# Nanobody substitutions against malonate decarboxylase acyl carrier protein

The target was the acyl carrier protein of malonate decarboxylase. Its binding site comprised a stretch of strand, neighbouring loops and a helical surface with both aromatic and charged side chains.

Target sequence: MESFLFTHPATKSIDRPAHVGVVGSGDLEIILEPNDQATVEVSIRTHVTGHKATWEAVIKRFFEQHDIAANVKINDFGATPGMVAMRLAQAVEVSSYD

Starting nanobody sequence: EVQLVESGGGLVQAGGSLRLSCAASGFTVSDSDMGWYRQAPGKQRVVVASISDYGHIRYPDSVKGRFTISRDNAKNTVYLQMNSLKPEDTAVYYCAKFGYFSGNAQHWGQGTQVTVSS

In silico complex, binder last:
Amino acid sequence: MESFLFTHPATKSIDRPAHVGVVGSGDLEIILEPNDQATVEVSIRTHVTGHKATWEAVIKRFFEQHDIAANVKINDFGATPGMVAMRLAQAVEVSSYD
Amino acid sequence: EVQLVESGGGLVQAGGSLRLSCAASGFTVSDSDMGWYRQAPGKQRVVVASISDYGHIRYPDSVKGRFTISRDNAKNTVYLQMNSLKPEDTAVYYCAKFGYFSGNAQHWGQGTQVTVSS
Repeated sequence: MESFLFTHPATKSIDRPAHVGVVGSGDLEIILEPNDQATVEVSIRTHVTGHKATWEAVIKRFFEQHDIAANVKINDFGATPGMVAMRLAQAVEVSSYD
Repeated sequence: EVQLVESGGGLVQAGGSLRLSCAASGFTVSDSDMGWYRQAPGKQRVVVASISDYGHIRYPDSVKGRFTISRDNAKNTVYLQMNSLKPEDTAVYYCAKFGYFSGNAQHWGQGTQVTVSS
């Protein structure tokens, strides 16, 4: 099991909290909560070790394309990079009224 | 040791300009995401500009078109050019370094005061 933290400046708030995904093999759980710190803070807990560089690349790319200020908690059960990106996009969409 | 030292703040009349500098040591500015934040008395600290390690720049709507972030990698320094200043821009301005995946995720300078008089 590994844990990572990523932070990045963000200018736009989310409209509401979001909770997506499942605690199951090959998937991940994502929780988004609003914050007042003008940052996105991503906390990752993964059950699969040895993918630090892949996590960094996926997370950095995603939040450079999605400007949101939020605390993001990820609990990963072996998701692929594509599943991570899909669940993050889903979480962002759920966190927006529009 | 990571250090960020802001300079260039001061008193300026509305409509004027200032250029803030953030001299960095202990890391290379082009290897990190960097940001300028400001905090007015009694208000939350907000971001006014950011630049990613590969040069992607972002501004909130409140300062877009008036503020410009840049960096000089040879001097290991980040700048904030502030034009068309308004009294609402009065704040302490902070330079910040953001981190990836290794321990301490944020470092902040001591701040520099900007006061815009009408």

All structures and binding outcomes here were computed, not measured. Numbering is sequential along each chain and follows no antibody scheme.

Initially, the binder's CDR3 lay along target strand residues F4 to P9 and reached the helix at K52, W55 and E56. CDR2 faced target K60, E64 and D67, while the framework met target loop residues T11, D36 and A38. Each candidate was made from, and compared with, the best design so far, called the template.

## Candidate 1: F101D

Binder F101, in CDR3, lay against target F4, L5, F6, I44, K52, W55 and E56, with a backbone hydrogen bond to L5. Following F101D, the complex was predicted to be far more stable, and this candidate became the template.

D101 kept only the backbone bond, while binder Y100 reached target F4, K52 and W55. Removing one of two adjacent rings may have let the other settle into this patch, and an acid may also have suited the nearby lysine.

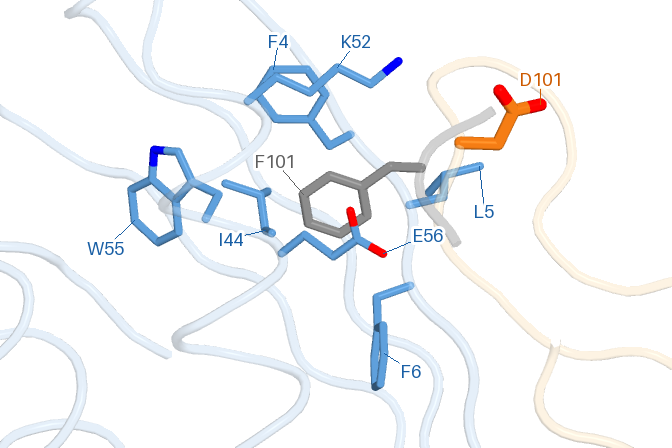
F101D with target F4, L5, F6, I44, K52, W55 and E56, showing the old side chain in gray, the new in orange and the target in blue. The close-ups each come from a single predicted structure, whose polar contacts are dashed; the description keeps to bonds found in a majority of the models.

## Candidate 2: A105G

In CDR3, A105 touched target L5, F6 and T7, and its backbone hydrogen-bonded to T7. The A105G variant was a far worse predicted binder than the template and was set aside.

Glycine preserved the hydrogen bond but lost the packing. The methyl group probably helped seat the loop against the strand and restrained its backbone.

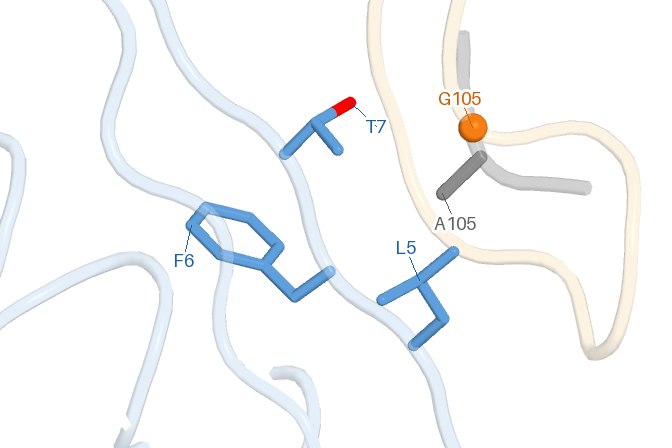
A105G beside target L5, F6 and T7.

## Candidate 3: Y100F

The CDR3 residue Y100 contacted target F4, F6, K52, W55 and E56, and hydrogen-bonded to the K52 backbone. Applied to the template, Y100F favored binding in the model and was carried forward.

Phenylalanine gave up that bond, kept the packing and added target I44. This largely nonpolar patch seemed to prefer a ring without a hydroxyl, which is costly to remove from water.

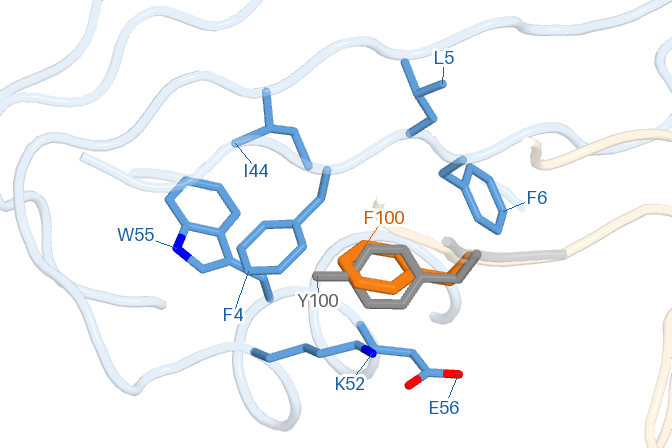
Y100F among target residues including F4, F6, I44 and W55.

## Candidate 4: F100I

The binder's F100 now rested against target F4, F6, I44, K52, W55 and E56. With F100I, the binder was a much weaker predicted hit than the template, so phenylalanine stayed.

Isoleucine reached only target F4, F6 and E56. Hydrophobicity alone was apparently insufficient without the ring's length and flat face.

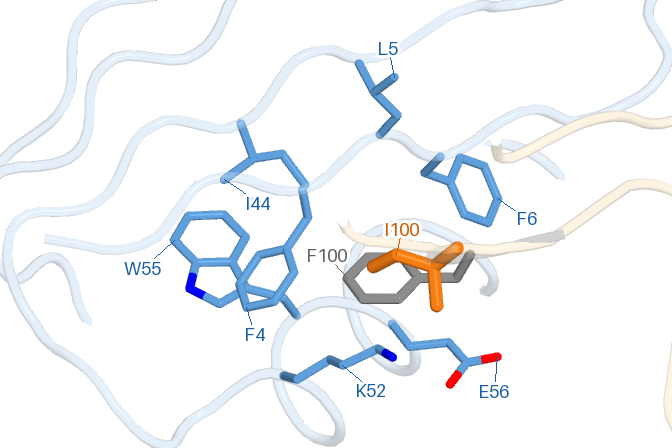
F100I with target F4, F6, K52, W55 and their neighbours.

## Candidate 5: R58G

In CDR2, R58 formed a salt bridge with target D67 and a hydrogen bond to the backbone of target E64. Of the template and the R58G variant, the better predicted binder was the template, by a wide margin.

Glycine made no lasting contact, the binder shifted, and framework Y37 let go of target A38. The arginine had probably anchored this side of the interface.

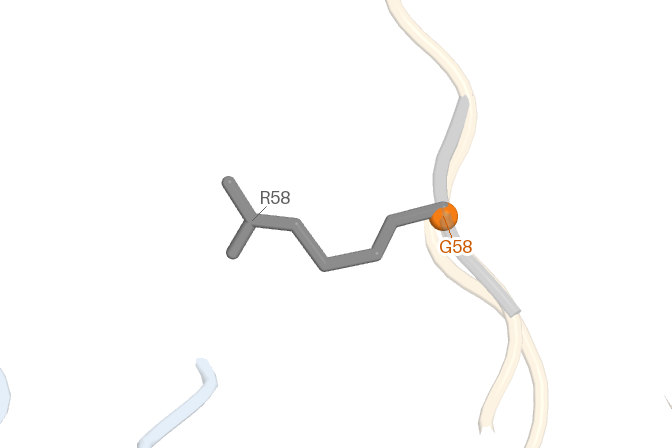
R58G, with the old binder superimposed on the new pose.

## Candidate 6: R58Y

Tyrosine replaced the same binder arginine, the partner of target E64 and D67. Following R58Y, the modelled complex was far less stable, and R58 was retained.

Y58 leaned on target T11 instead, and binder Y54 lost its packing against target E64. Bulk apparently could not replace a long, positive side chain facing an acid.

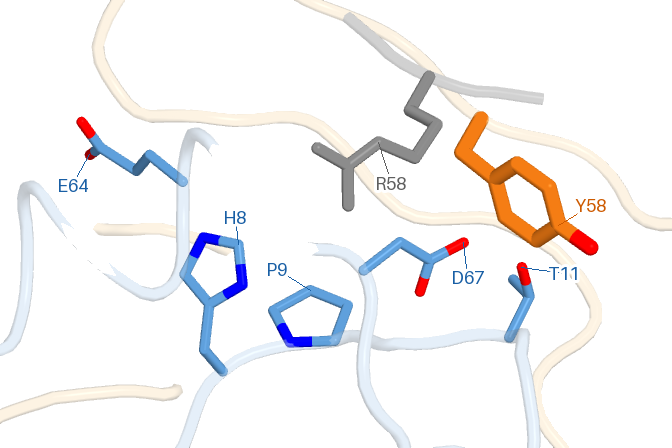
R58Y near target H8, P9, T11, E64 and D67.

## Candidate 7: G99V

G99, in CDR3, shared a backbone-to-backbone hydrogen bond with target T7. The G99V variant was predicted to bind far worse than the template and was dropped.

Valine lost that bond and only grazed target L5, F6 and T7, while binder F98 and A105 each lost some packing. A side chain here may have hindered the close approach of the two backbones.

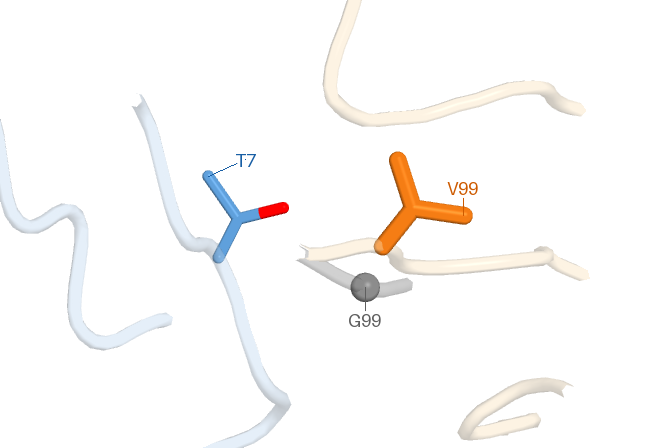
G99V next to target T7.

## Candidate 8: S50I and Q106A

S50 in CDR2 touched target P9, while Q106 in CDR3 lay against target T7 and hydrogen-bonded to target E41. Applied together, S50I and Q106A were predicted to disfavor binding, and neither was kept.

I50 merely brushed target P9, A106 had no steady partner, and the binder moved. Either poor fit at the proline or the missing hydrogen bond could have been responsible.

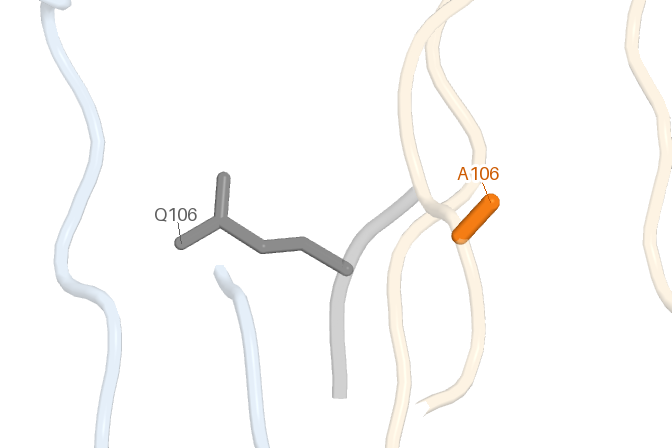
Q106A, with the old binder overlaid on the new pose.

## Candidate 9: D101Y

Binder D101 held target L5 through a backbone hydrogen bond alone. With D101Y, the binder was a far weaker computed hit, leaving the template unchanged.

Tyrosine kept the bond but added no packing of its own. The binder repositioned, and framework V47 lost target T11 and A38. As with the original phenylalanine, a second ring beside position 100 seemed poorly accommodated.

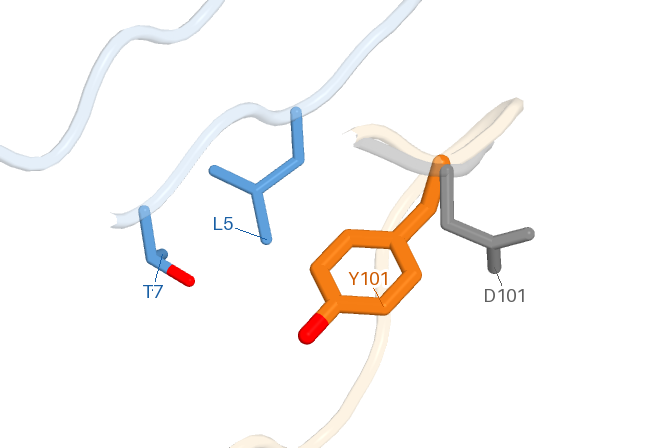
D101Y alongside target L5 and T7.

## Candidate 10: R58W and F100W

Binder R58 paired with target D67, and binder F100 filled the patch around target F4, F6 and W55. Between the template and this double tryptophan variant, the prediction strongly favored the template.

The variant could not be placed reliably, so its contacts offered no explanation. Losing the arginine was a plausible cause, but the effect of F100W alone remained unknown.

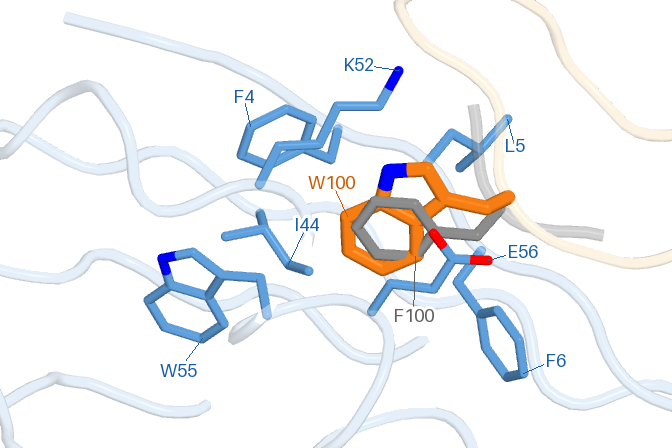
F100W with target residues including F4, F6, I44 and W55.

## Candidate 11: G99Y and G103A

Within CDR3, G99 bonded to the backbone of target T7, and G103 skimmed target L5. Following G99Y and G103A, the complex was predicted to be less stable, and both glycines stayed.

The new residues preserved those contacts, but packing changed elsewhere, with binder Y54 losing its packing on target E64 and binder A105 on target F6. Bulk at 99 may again have disturbed the fit, although G103A could have contributed.

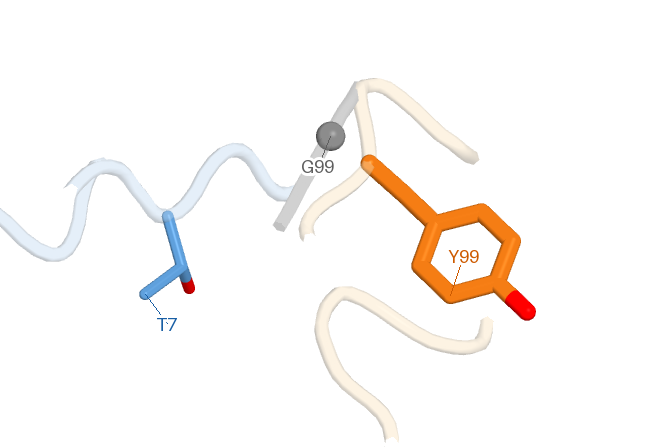
G99Y beside target T7.

## Candidate 12: A105V

Binder A105 sat against target L5, F6 and T7, hydrogen-bonding to the last. The A105V variant was predicted to bind about as well as the template, which was retained.

Valine touched target L5 and T7 but lost F6 and the hydrogen bond, while binder D101 gained a salt bridge to target K52. These changes may have roughly cancelled.

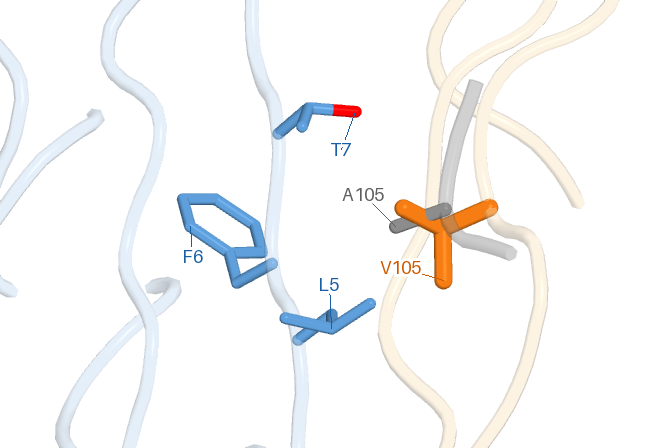
A105V against target L5, F6 and T7.

## Candidate 13: S102E and G103K

In CDR3, S102 only brushed target S3 and F4, as G103 did target L5. Applied to the template, S102E and G103K favored predicted binding, and both were carried forward.

E102 lay against target F4 and K52 and formed a salt bridge with that lysine, whereas K103 still scarcely reached target L5. The charge pair was the likelier explanation, though neither substitution was tested alone.

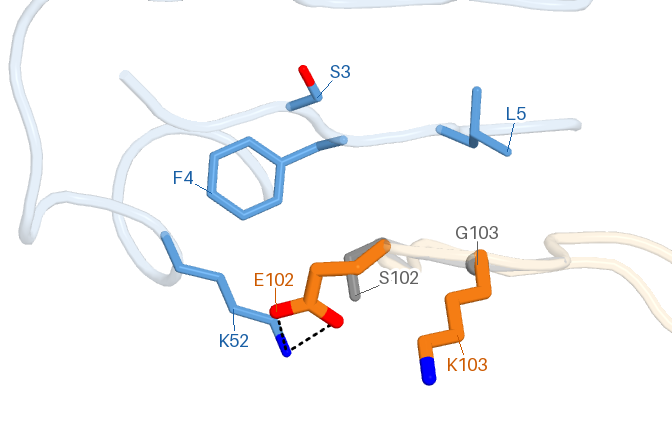
S102E and G103K with target S3, F4, L5 and K52.

## Candidate 14: S50T

The small CDR2 residue S50 rested on target P9. With S50T, the binder was a much weaker predicted hit than the template, so serine remained.

Threonine still touched the proline, but binder R58 lost its salt bridge to target D67, and binder F98 and A105 lost some packing. A branched side chain may have fitted poorly here, consistent with the earlier candidate containing S50I.

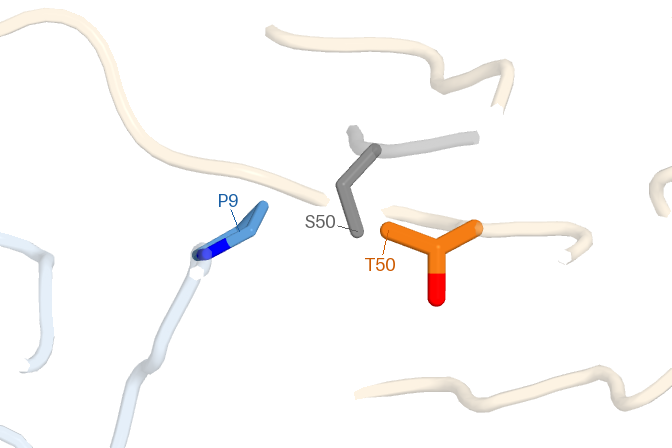
S50T next to target P9.

## Candidate 15: F100I

In the current template, F100 contacted target F4, F6, K52, W55 and E56. Of the template and its F100I variant, the better predicted binder was the template.

Isoleucine again lost target K52 and W55. The ring's reach seemed to matter even with E102 and K103 in the loop.

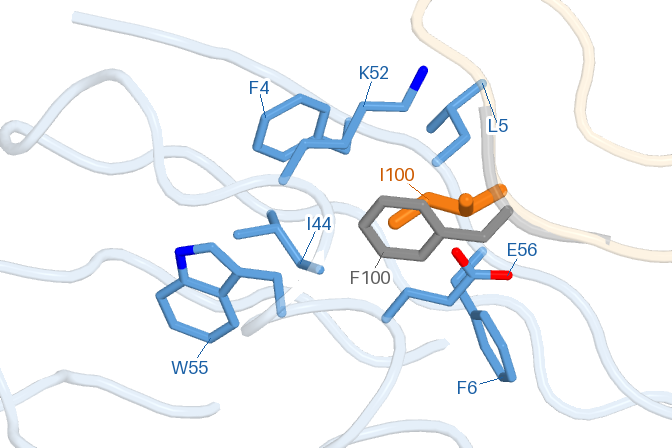
F100I among target residues including F4, F6, K52 and W55.

## Candidate 16: K103W

K103, in CDR3, made only glancing contact with target L5. Following K103W, the modelled complex was far less stable, and the substitution was discarded.

Tryptophan found no steady partner, and binder E102 lost its packing on target F4. The large ring may have distorted the loop, but the contacts did not clearly explain so large a loss.

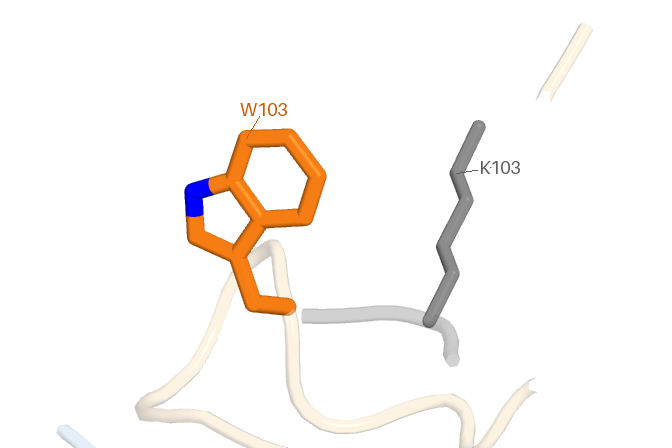
K103W, with the old binder laid over the new pose.

## The final design and the target's preferences

Candidate 13 was the best overall. It carried Y100F, F101D, S102E and G103K and was predicted to bind far better than the start, with a confidently modelled interface.

Final sequence: EVQLVESGGGLVQAGGSLRLSCAASGFTVSDSDMGWYRQAPGKQRVVVASISDYGHIRYPDSVKGRFTISRDNAKNTVYLQMNSLKPEDTAVYYCAKFGFDEKNAQHWGQGTQVTVSS

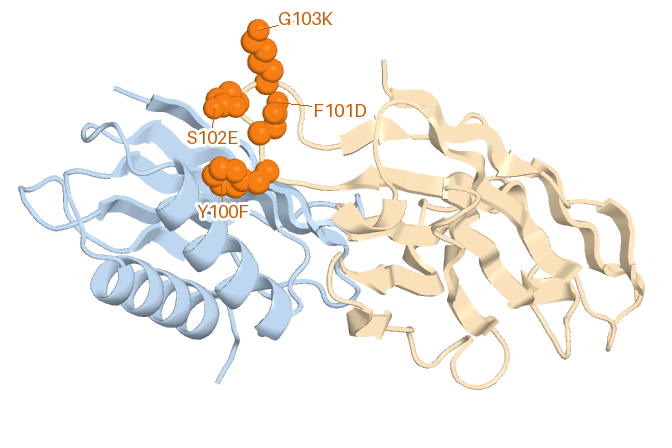
The final complex, with the target pale blue, the binder pale orange and side chains that differ from the start as orange spheres.

The predictions favor a CDR3 that hydrogen-bonds through its backbone to target L5 and T7, with glycine at binder position 99 and a small nonpolar side chain, alanine or valine, at 105. They favor phenylalanine at 100 to fill the patch around target F4, F6 and W55, and aspartate beside it at 101. Glutamate at 102, facing target K52, is supported in combination with lysine at 103. In CDR2, they favor serine at 50 against target P9 and arginine at 58 to pair with target D67.

The same predictions argue against replacing binder R58, putting isoleucine at 100 or glycine at 105, and adding branching at 50, bulk at 99, an aromatic ring at 101 or tryptophan at 103.